The starting design is an antibody Fv modelled against a bacterial protein containing an extradiol ring-cleavage dioxygenase LigAB LigA subunit domain. Every structure and binding outcome here is computed rather than measured.

Target sequence: MAKSLADFLEELDSNAELKEAYLKNPVATAEKYGLANDDVALIKNKDWDAVQKQFENLGSDPKVHSY

Starting design: VH: QVQLVQSGAEVKKPGASVKVSCKASGYTFTDYFMNWVRQAPRQGLEWMGMIDPDDGTTRYAQKFKDRVTMTRDTSTSTVYMELSSLRSEDTAVYYCARALGPNSYDGFDYWGQGTLVTVSS VL: DIVMTQTPLSLSVTPGQPASISCRSSESLLVFSFLQELYWYLHKPGQPPQLLIYLGSKRASGVPDRFSGSGSGTDFTLKISRVEAEDVGVYYCMQDLRLPFTFGGGTKVEIK

Predicted complex (target, then binder):
Amino acid sequence: MAKSLADFLEELDSNAELKEAYLKNPVATAEKYGLANDDVALIKNKDWDAVQKQFENLGSDPKVHSY
Amino acid sequence: QVQLVQSGAEVKKPGASVKVSCKASGYTFTDYFMNWVRQAPRQGLEWMGMIDPDDGTTRYAQKFKDRVTMTRDTSTSTVYMELSSLRSEDTAVYYCARALGPNSYDGFDYWGQGTLVTVSS
Amino acid sequence: DIVMTQTPLSLSVTPGQPASISCRSSESLLVFSFLQELYWYLHKPGQPPQLLIYLGSKRASGVPDRFSGSGSGTDFTLKISRVEAEDVGVYYCMQDLRLPFTFGGGTKVEIK
């Protein structure tokens, strides 16, 4: 089952090892984490507006809004 | 190691086209996006576009979209940039530049030596 | 398009002295509270550009530690702690937050 983009971004904020992996290779890190292909594509294409809109549509807790 | 070797200087008349080649070696050609950047005399750097050499998908800066074509030949590990309807302001050194990481729209770590294209009447 | 503004346009530096170059973007380059989509290149005379700093502050392979990048959001700085003769050239910042990728206007560094 694919993991959520919101959970990935929240863990990036708090997990130094995942953060370092992301800085080295964002796409591979997202794939290994288990994101769905559509969410990996958002990362690959740097579609940050779509990423932010995804959080806004979910009514995210303020602690998850920062990306 | 990683090497990007570009074709030689060109002199063209206004209205012509130019096709610059960039031959890659020392890495897996299809894993890294290739970018094209130019620099006109006494000007800064200007990004023109990029190509994914795996499937040939391209992204062009809007300024060049109607005049630029980027292609690749995987059998020779070579990328091409063709600019049509040339005019004097297209006089520049044209660089190919490899993306920093695999399958990534990131900055550029290796650059070709540059190709001077001169457009004069 | 994201506009990148560099200052100063040129620097003339006594060898061994520090240099500081500023780059300002027209919108924030920060992603995920830690990722700065900002790069620094050096274009030496007679050579292609070379990558110095990626993601705002990380030095590229083989770049001496006298080069450092810092900054946040819209304001970025490249510092050279002790300028050497081999550091002569034009320095450019670049953003890759969104297409088209855009460069600053360049800062020429020379030895006086």
């Amino acid at each position: 089952m694919a993991k959520s983009l919101a959970d990935f971004l929240e863990e990036l904020d708090s997990n130094a090892e995942l953060k370092e992996a992301y800085l080295k290779n964002p796409v591979a890190t997202a794939e290994k984490y288990g994101l769905a292909n559509d969410d990996v594509a958002l990362i690959k294409n740097k579609d940050w507006d779509a990423v932010q809109k995804q959080f806004e549509n979910l009514g995210s807790d303020p602690k998850v809004h920062s990306y | 190691q990683v090497q990007l070797v570009q074709s030689g200087a060109e002199v063209k008349k206004p209205g012509a086209s130019v096709k610059v080649s960039c031959k890659a070696s020392g890495y897996t050609f299809t894993d890294y996006f290739m970018n094209w950047v130019r620099q006109a005399p006494r000007q800064g750097l200007e990004w023109m576009g990029m190509i994914d050499p795996d499937d040939g998908t391209t992204r062009y800066a809007q300024k060049f979209k109607d005049r630029v074509t980027m292609t690749r030949d995987t059998s020779t590990s070579t990328v091409y940039m063709e600019l049509s309807s040339l005019r004097s302001e297209d006089t520049a050194v044209y660089y190919c530049a490899r993306a920093l990481g695999p399958n990534s729209y990131d900055g550029f770590d290796y650059w070709g030596q540059g190709t001077l294209v001169t457009v004069s009447s | 398009d994201i506009v990148m503004t560099q200052t100063p346009l040129s620097l003339s530096v006594t060898p061994g002295q520090p240099a500081s170059i500023s780059c300002r973007s027209s919108e924030s380059l920060l992603v995920f509270s830690f990722l700065q989509e900002l790069y620094w290149y050096l274009h030496k005379p007679g050579q292609p550009p070379q990558l110095l700093i990626y993601l705002g502050s990380k030095r590229a392979s083989g770049v001496p530690d006298r080069f450092s990048g810092s900054g946040s959001g819209t304001d970025f700085t490249l510092k050279i702690s002790r300028v050497e003769a081999e550091d002569v050239g034009v320095y450019y910042c670049m953003q890759d937050l969104r297409l088209p990728f855009t460069f600053g206007g360049g800062t020429k560094v020379e030895i006086k």

Residues are numbered sequentially along each chain. In CDR-L1, light-chain F32 nestles against target L9, L12, Y22, W48 and Y67, while light-chain F34 covers target L12, K19 and L23. Heavy-chain D106 and light-chain E37 and D96 all form salt bridges with target K46. Nearby, heavy-chain F33 rests on target K44, and heavy-chain Y105 of CDR-H3 lies along target K44 to K46. Each candidate mutates the baseline, the best design so far.

## Candidate 1

Assume heavy-chain Y105V and light-chain Q36D are introduced. Is binding predicted to drop?

Prediction: No, it stays level, and neither is kept. The valine gives up the tyrosine's contacts with target N45, but forms a backbone-to-backbone hydrogen bond with target K44 and still holds K46. Gains and losses may cancel. Light-chain position 36 has no lasting target contact either way.

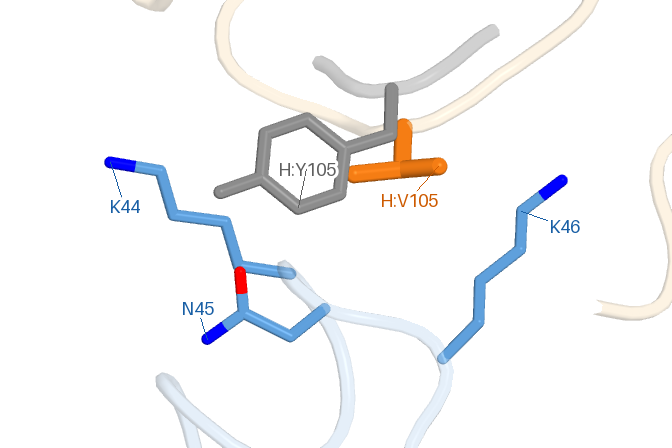
Heavy-chain Y105V beside target K44, N45 and K46, with the old side chain gray, the new one orange and target residues blue. Here and below, any dashes link polar atoms that lie close in one sampled model; the text follows the consensus of the predictions, so the two can differ.

## Candidate 2

Up, down, or flat: binding after heavy-chain F33Y and light-chain F101W?

Prediction: Up, and both join the baseline. The tyrosine rests on target K44 just as the phenylalanine does. In CDR-L3, the larger tryptophan just reaches target K46, where its predecessor has no consistent contact. Heavy-chain Y105 also leaves target N45 for L23, P26 and the Y22 backbone, so the benefit may be partly indirect.

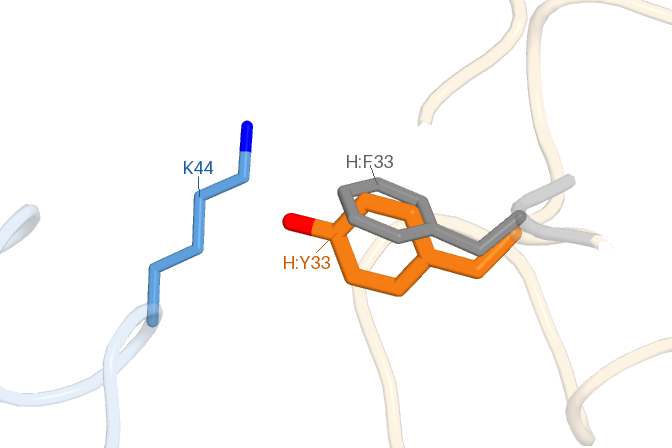
Heavy-chain F33Y beside target K44.

## Candidate 3

With heavy-chain Y33F, does the binder become less sticky toward the target?

Prediction: No, about equally sticky, so the tyrosine stays. Either ring lies against target K44, though heavy-chain Y105 now returns to target N45. The hydroxyl appears dispensable, which points to light-chain F101W as the likelier source of the previous gain.

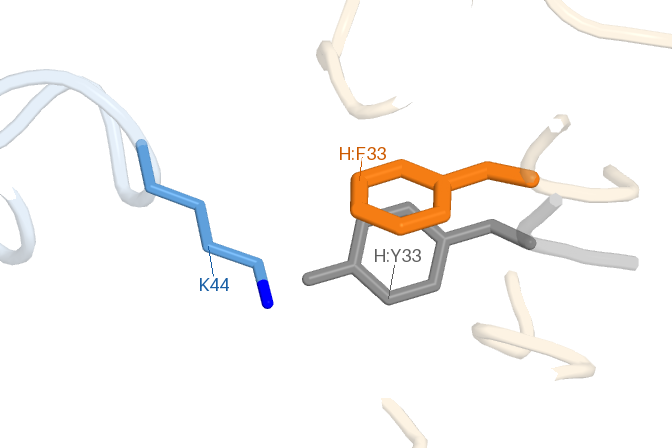
Heavy-chain Y33F with target K44.

## Candidate 4

Suppose light-chain L97V is introduced. Is binding expected to fall?

Prediction: No, it holds level, and the leucine remains. The shorter valine trades packing against target W48 for a backbone hydrogen bond to it, apparently an even exchange.

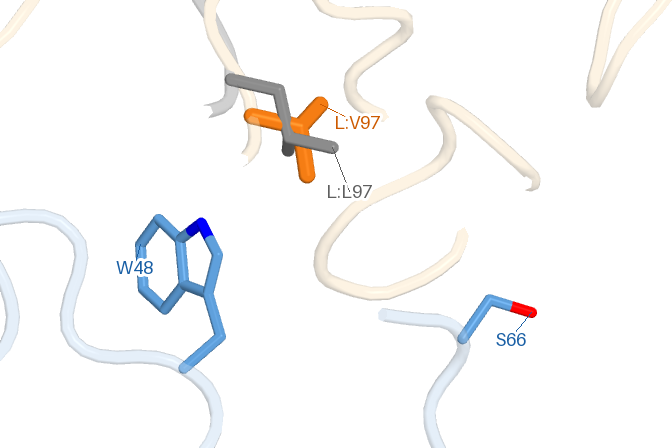
Light-chain L97V near target W48 and S66.

## Candidate 5

Is binding up, down, or flat after light-chain S33T?

Prediction: Flat, leaving the baseline unchanged. Serine hydrogen-bonds to target D13, whereas threonine only grazes target D13 and K63. That bond therefore seems to contribute little.

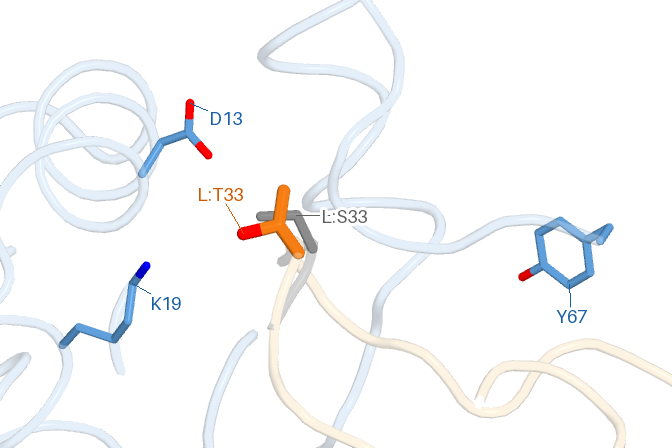
Light-chain S33T with target D13, K19 and Y67.

## Candidate 6

Do heavy-chain D106E and light-chain V31M make the binder less sticky?

Prediction: Yes, less sticky, and both are dropped. In the baseline, the aspartate pairs with target K46 and the valine sits against target W48. Longer side chains might crowd either spot, but the candidate cannot be placed reliably, so its contacts are unknown.

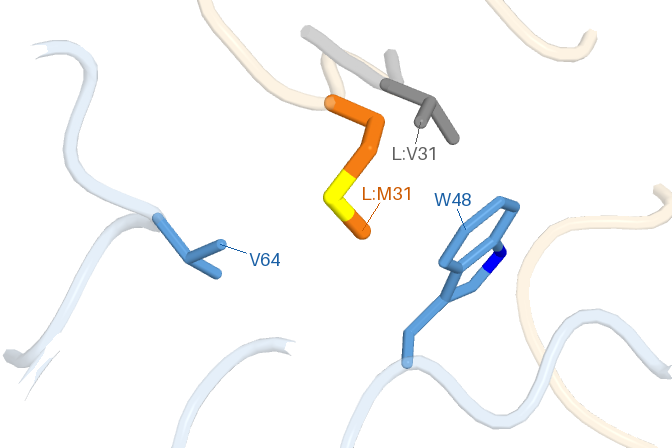
Light-chain V31M near target W48 and V64.

## Candidate 7

Assume heavy-chain D52T and light-chain L30Y are made. Is binding predicted to drop?

Prediction: Yes, it drops, and the baseline stands. The original residues only brush target K44 and H65, respectively, and the new binding geometry is uncertain. Removing a negative charge near a lysine could hurt, as could the bulkier ring, but such faint contacts settle nothing.

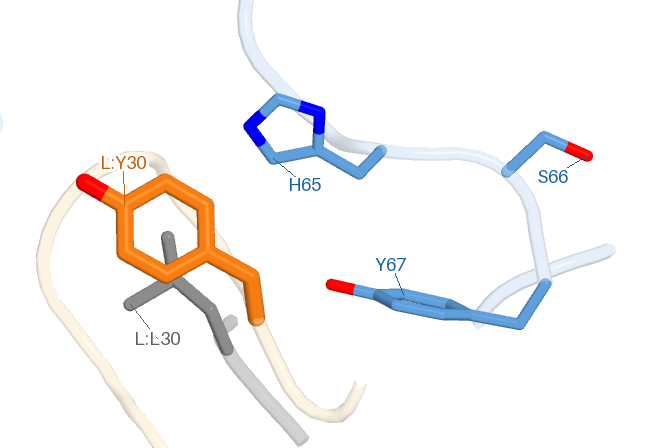
Light-chain L30Y with target H65, S66 and Y67.

## Candidate 8

Up, down, or flat: binding after light-chain F34Y?

Prediction: Sharply down, so the phenylalanine stays. Its ring lies among target L12, K19 and L23, while the tyrosine version finds no dependable placement. The only addition is a hydroxyl, suggesting that this largely greasy patch lacks either room or a hydrogen-bond partner for it.

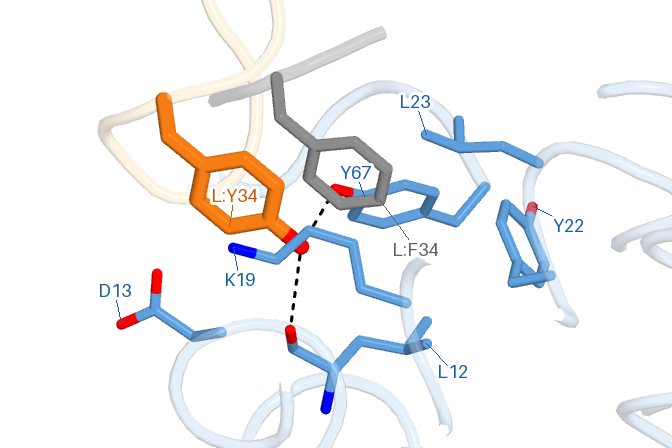
Light-chain F34Y among target L12, D13, K19, Y22, L23 and Y67.

## Candidate 9

With heavy-chain N103L and light-chain E37D, does the binder lose stickiness?

Prediction: Yes, it does, and neither is retained. Leucine keeps the asparagine's contact with target V27, and the shorter acid still pairs with target K46. Heavy-chain Y105 loses target Y22 and L23, but contacts are gained too, so the decline has no clear explanation.

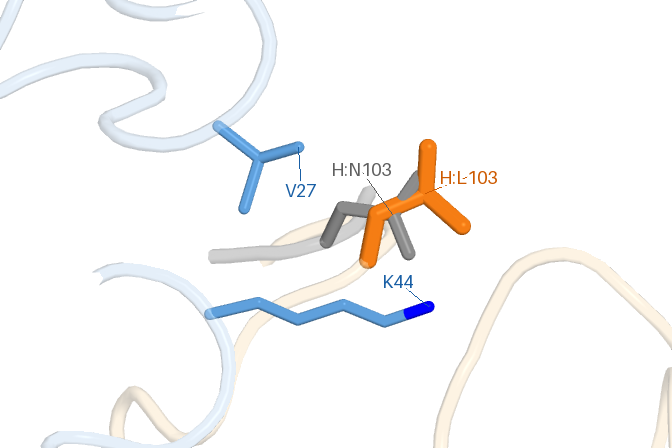
Heavy-chain N103L beside target V27 and K44.

## Candidate 10

Suppose heavy-chain S104V and Y105V are introduced. Is binding expected to fall?

Prediction: No, it rises, and both enter the baseline. Where the serine merely skims target P26, heavy-chain V104 presses against target V27 and K44. Heavy-chain V105 exchanges the tyrosine's contacts with target Y22, L23 and P26 for packing against N45 and K46 and a backbone-to-backbone hydrogen bond with K44. Compact nonpolar side chains plausibly let the loop settle closer, though neither mutation is tested alone.

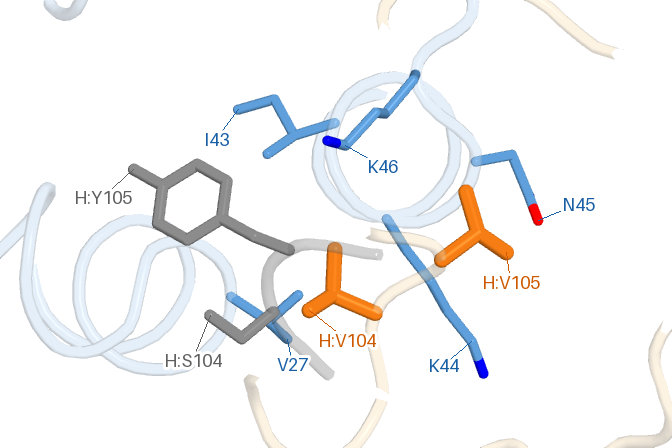
Heavy-chain S104V and Y105V with target V27 and I43 to K46, the old binder laid onto the new pose.

## Candidate 11

Does binding go up, go down, or stay flat after heavy-chain N103D and light-chain R98K?

Prediction: Flat, and neither carries forward. Aspartate, like asparagine, only grazes target V27 and K44. The lysine brushes target Y67, while the arginine has no stable partner. Such marginal contacts may explain the tolerance, although heavy-chain Y33 also slips off target K44.

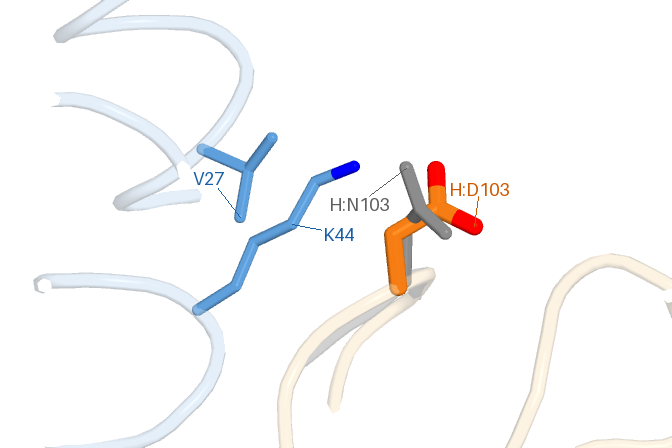
Heavy-chain N103D near target V27 and K44.

## Candidate 12

Is the binder less sticky with heavy-chain V105P and light-chain L30P?

Prediction: Yes, far less sticky, and both are discarded. The valine bonds to the backbone of target K44, and the leucine lightly meets target V64 to S66. Proline lacks a backbone NH and restricts loop shape, so either loop could suffer, but the modelled complex is too uncertain to show how.

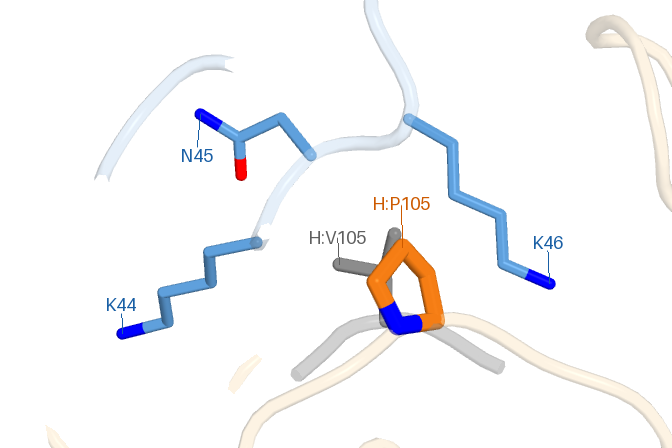
Heavy-chain V105P with target K44, N45 and K46.

## Candidate 13

Assume heavy-chain Y33A and light-chain L55I are introduced. Is binding predicted to weaken?

Prediction: Yes, it weakens, so the baseline holds. Alanine loses the ring's contact with target K44, while isoleucine sits more fully against target L23 than leucine does. The missing ring is the likelier cause, since aromatic faces suit lysine's long side chain, but the pairing leaves that unproven.

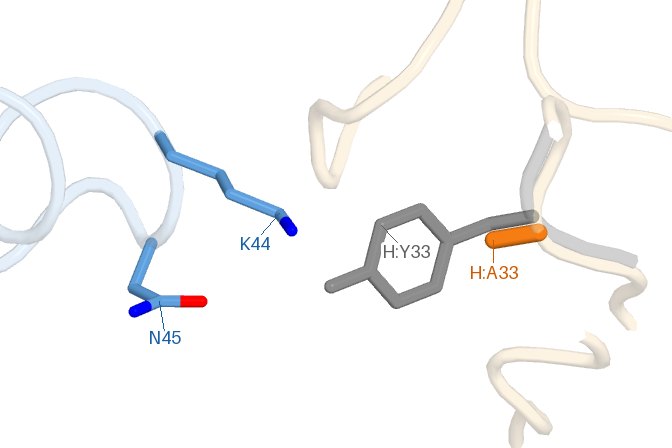
Heavy-chain Y33A near target K44 and N45.

## Candidate 14

Up, down, or flat: binding after heavy-chain V105P and light-chain L30F?

Prediction: Down, and neither is adopted. Proline makes a backbone hydrogen bond to target K46 but loses the valine's packing and its bond to target K44. That probably outweighs the phenylalanine's fuller contact with target H65. Candidate 12 differs only at light-chain position 30, so its steeper fall suggests an extra cost for proline there.

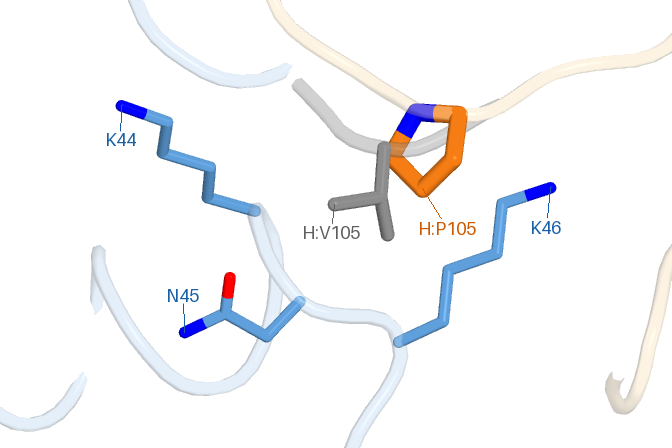
Heavy-chain V105P beside target K44, N45 and K46.

## Candidate 15

With heavy-chain G101R, does the binder become less sticky?

Prediction: No, stickier, and this becomes the baseline. Glycine makes no lasting contact, whereas arginine lies along target K24 and P26 and hydrogen-bonds to the L23 backbone. Light-chain R98 also gains a salt bridge with target D49. The added reach seems to outweigh any repulsion from nearby target K46.

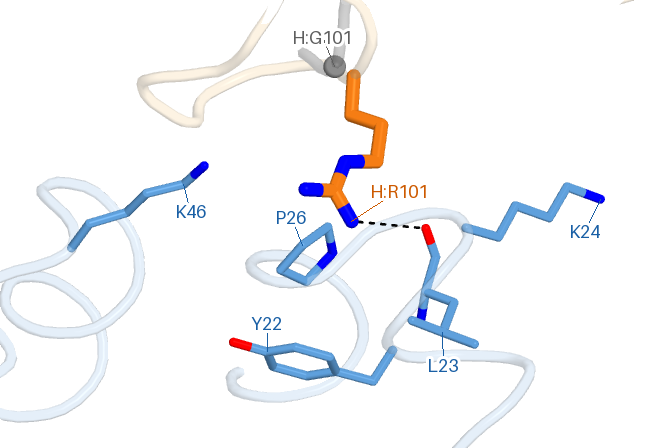
Heavy-chain G101R with target Y22, L23, K24, P26 and K46.

## Candidate 16

Suppose heavy-chain R101Y and light-chain E37D are made. Is binding expected to drop?

Prediction: Yes, steeply, and both are rejected. Tyrosine keeps the arginine's contacts with target L23, K24 and P26, and aspartate still pairs with target K46. The damage may lie elsewhere: heavy-chain D52 and V104 lose their salt bridge and packing with target K44, and heavy-chain V105 loses its hydrogen bond to target K46. Light-chain E37D appears in two declines, but never alone.

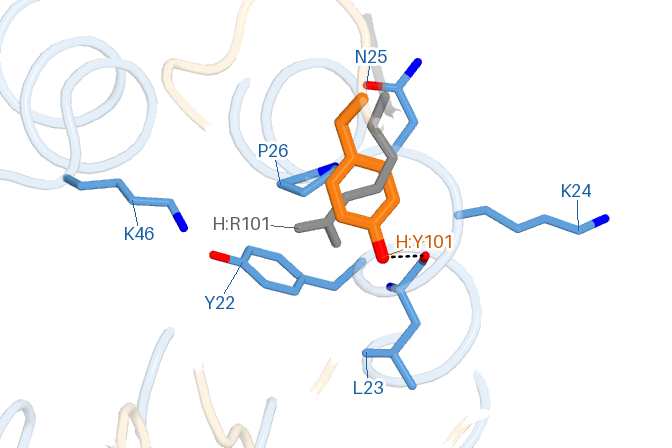
Heavy-chain R101Y with target Y22 to P26 and K46.

## The final design

Candidate 15 is the best overall, carrying heavy-chain F33Y, G101R, S104V and Y105V with light-chain F101W. It is predicted to bind far better than the start, with moderate confidence in the modelled interface.

Final sequence: VH: QVQLVQSGAEVKKPGASVKVSCKASGYTFTDYYMNWVRQAPRQGLEWMGMIDPDDGTTRYAQKFKDRVTMTRDTSTSTVYMELSSLRSEDTAVYYCARALRPNVVDGFDYWGQGTLVTVSS VL: DIVMTQTPLSLSVTPGQPASISCRSSESLLVFSFLQELYWYLHKPGQPPQLLIYLGSKRASGVPDRFSGSGSGTDFTLKISRVEAEDVGVYYCMQDLRLPWTFGGGTKVEIK

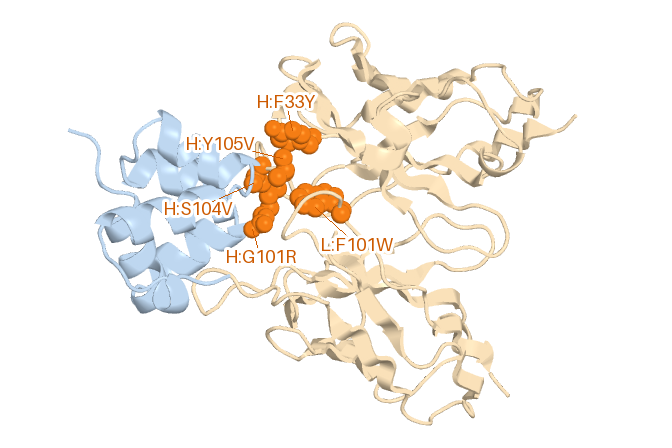
The whole final complex, with the target pale blue, the binder pale orange and side chains that differ from the start as orange spheres.

## What does this target want from a binder?

The predictions favor nonpolar rings at light-chain 32 and 34 over target L9, L12, Y22, L23 and W48, with acids at heavy-chain 106 and light-chain 37 and 96 around target K46. Target K44 is best served by an aromatic ring at heavy-chain 33 and an acid at heavy-chain 52. They also favor compact valines at heavy-chain 104 and 105, a long arginine at heavy-chain 101 reaching the target L23 backbone, and probably tryptophan at light-chain 101.

The clearest thing to avoid is tyrosine at light-chain 34. Evidence from paired mutations also weighs against proline at heavy-chain 105 or light-chain 30, removing the ring at heavy-chain 33, and changing the length of the acids at heavy-chain 106 or light-chain 37.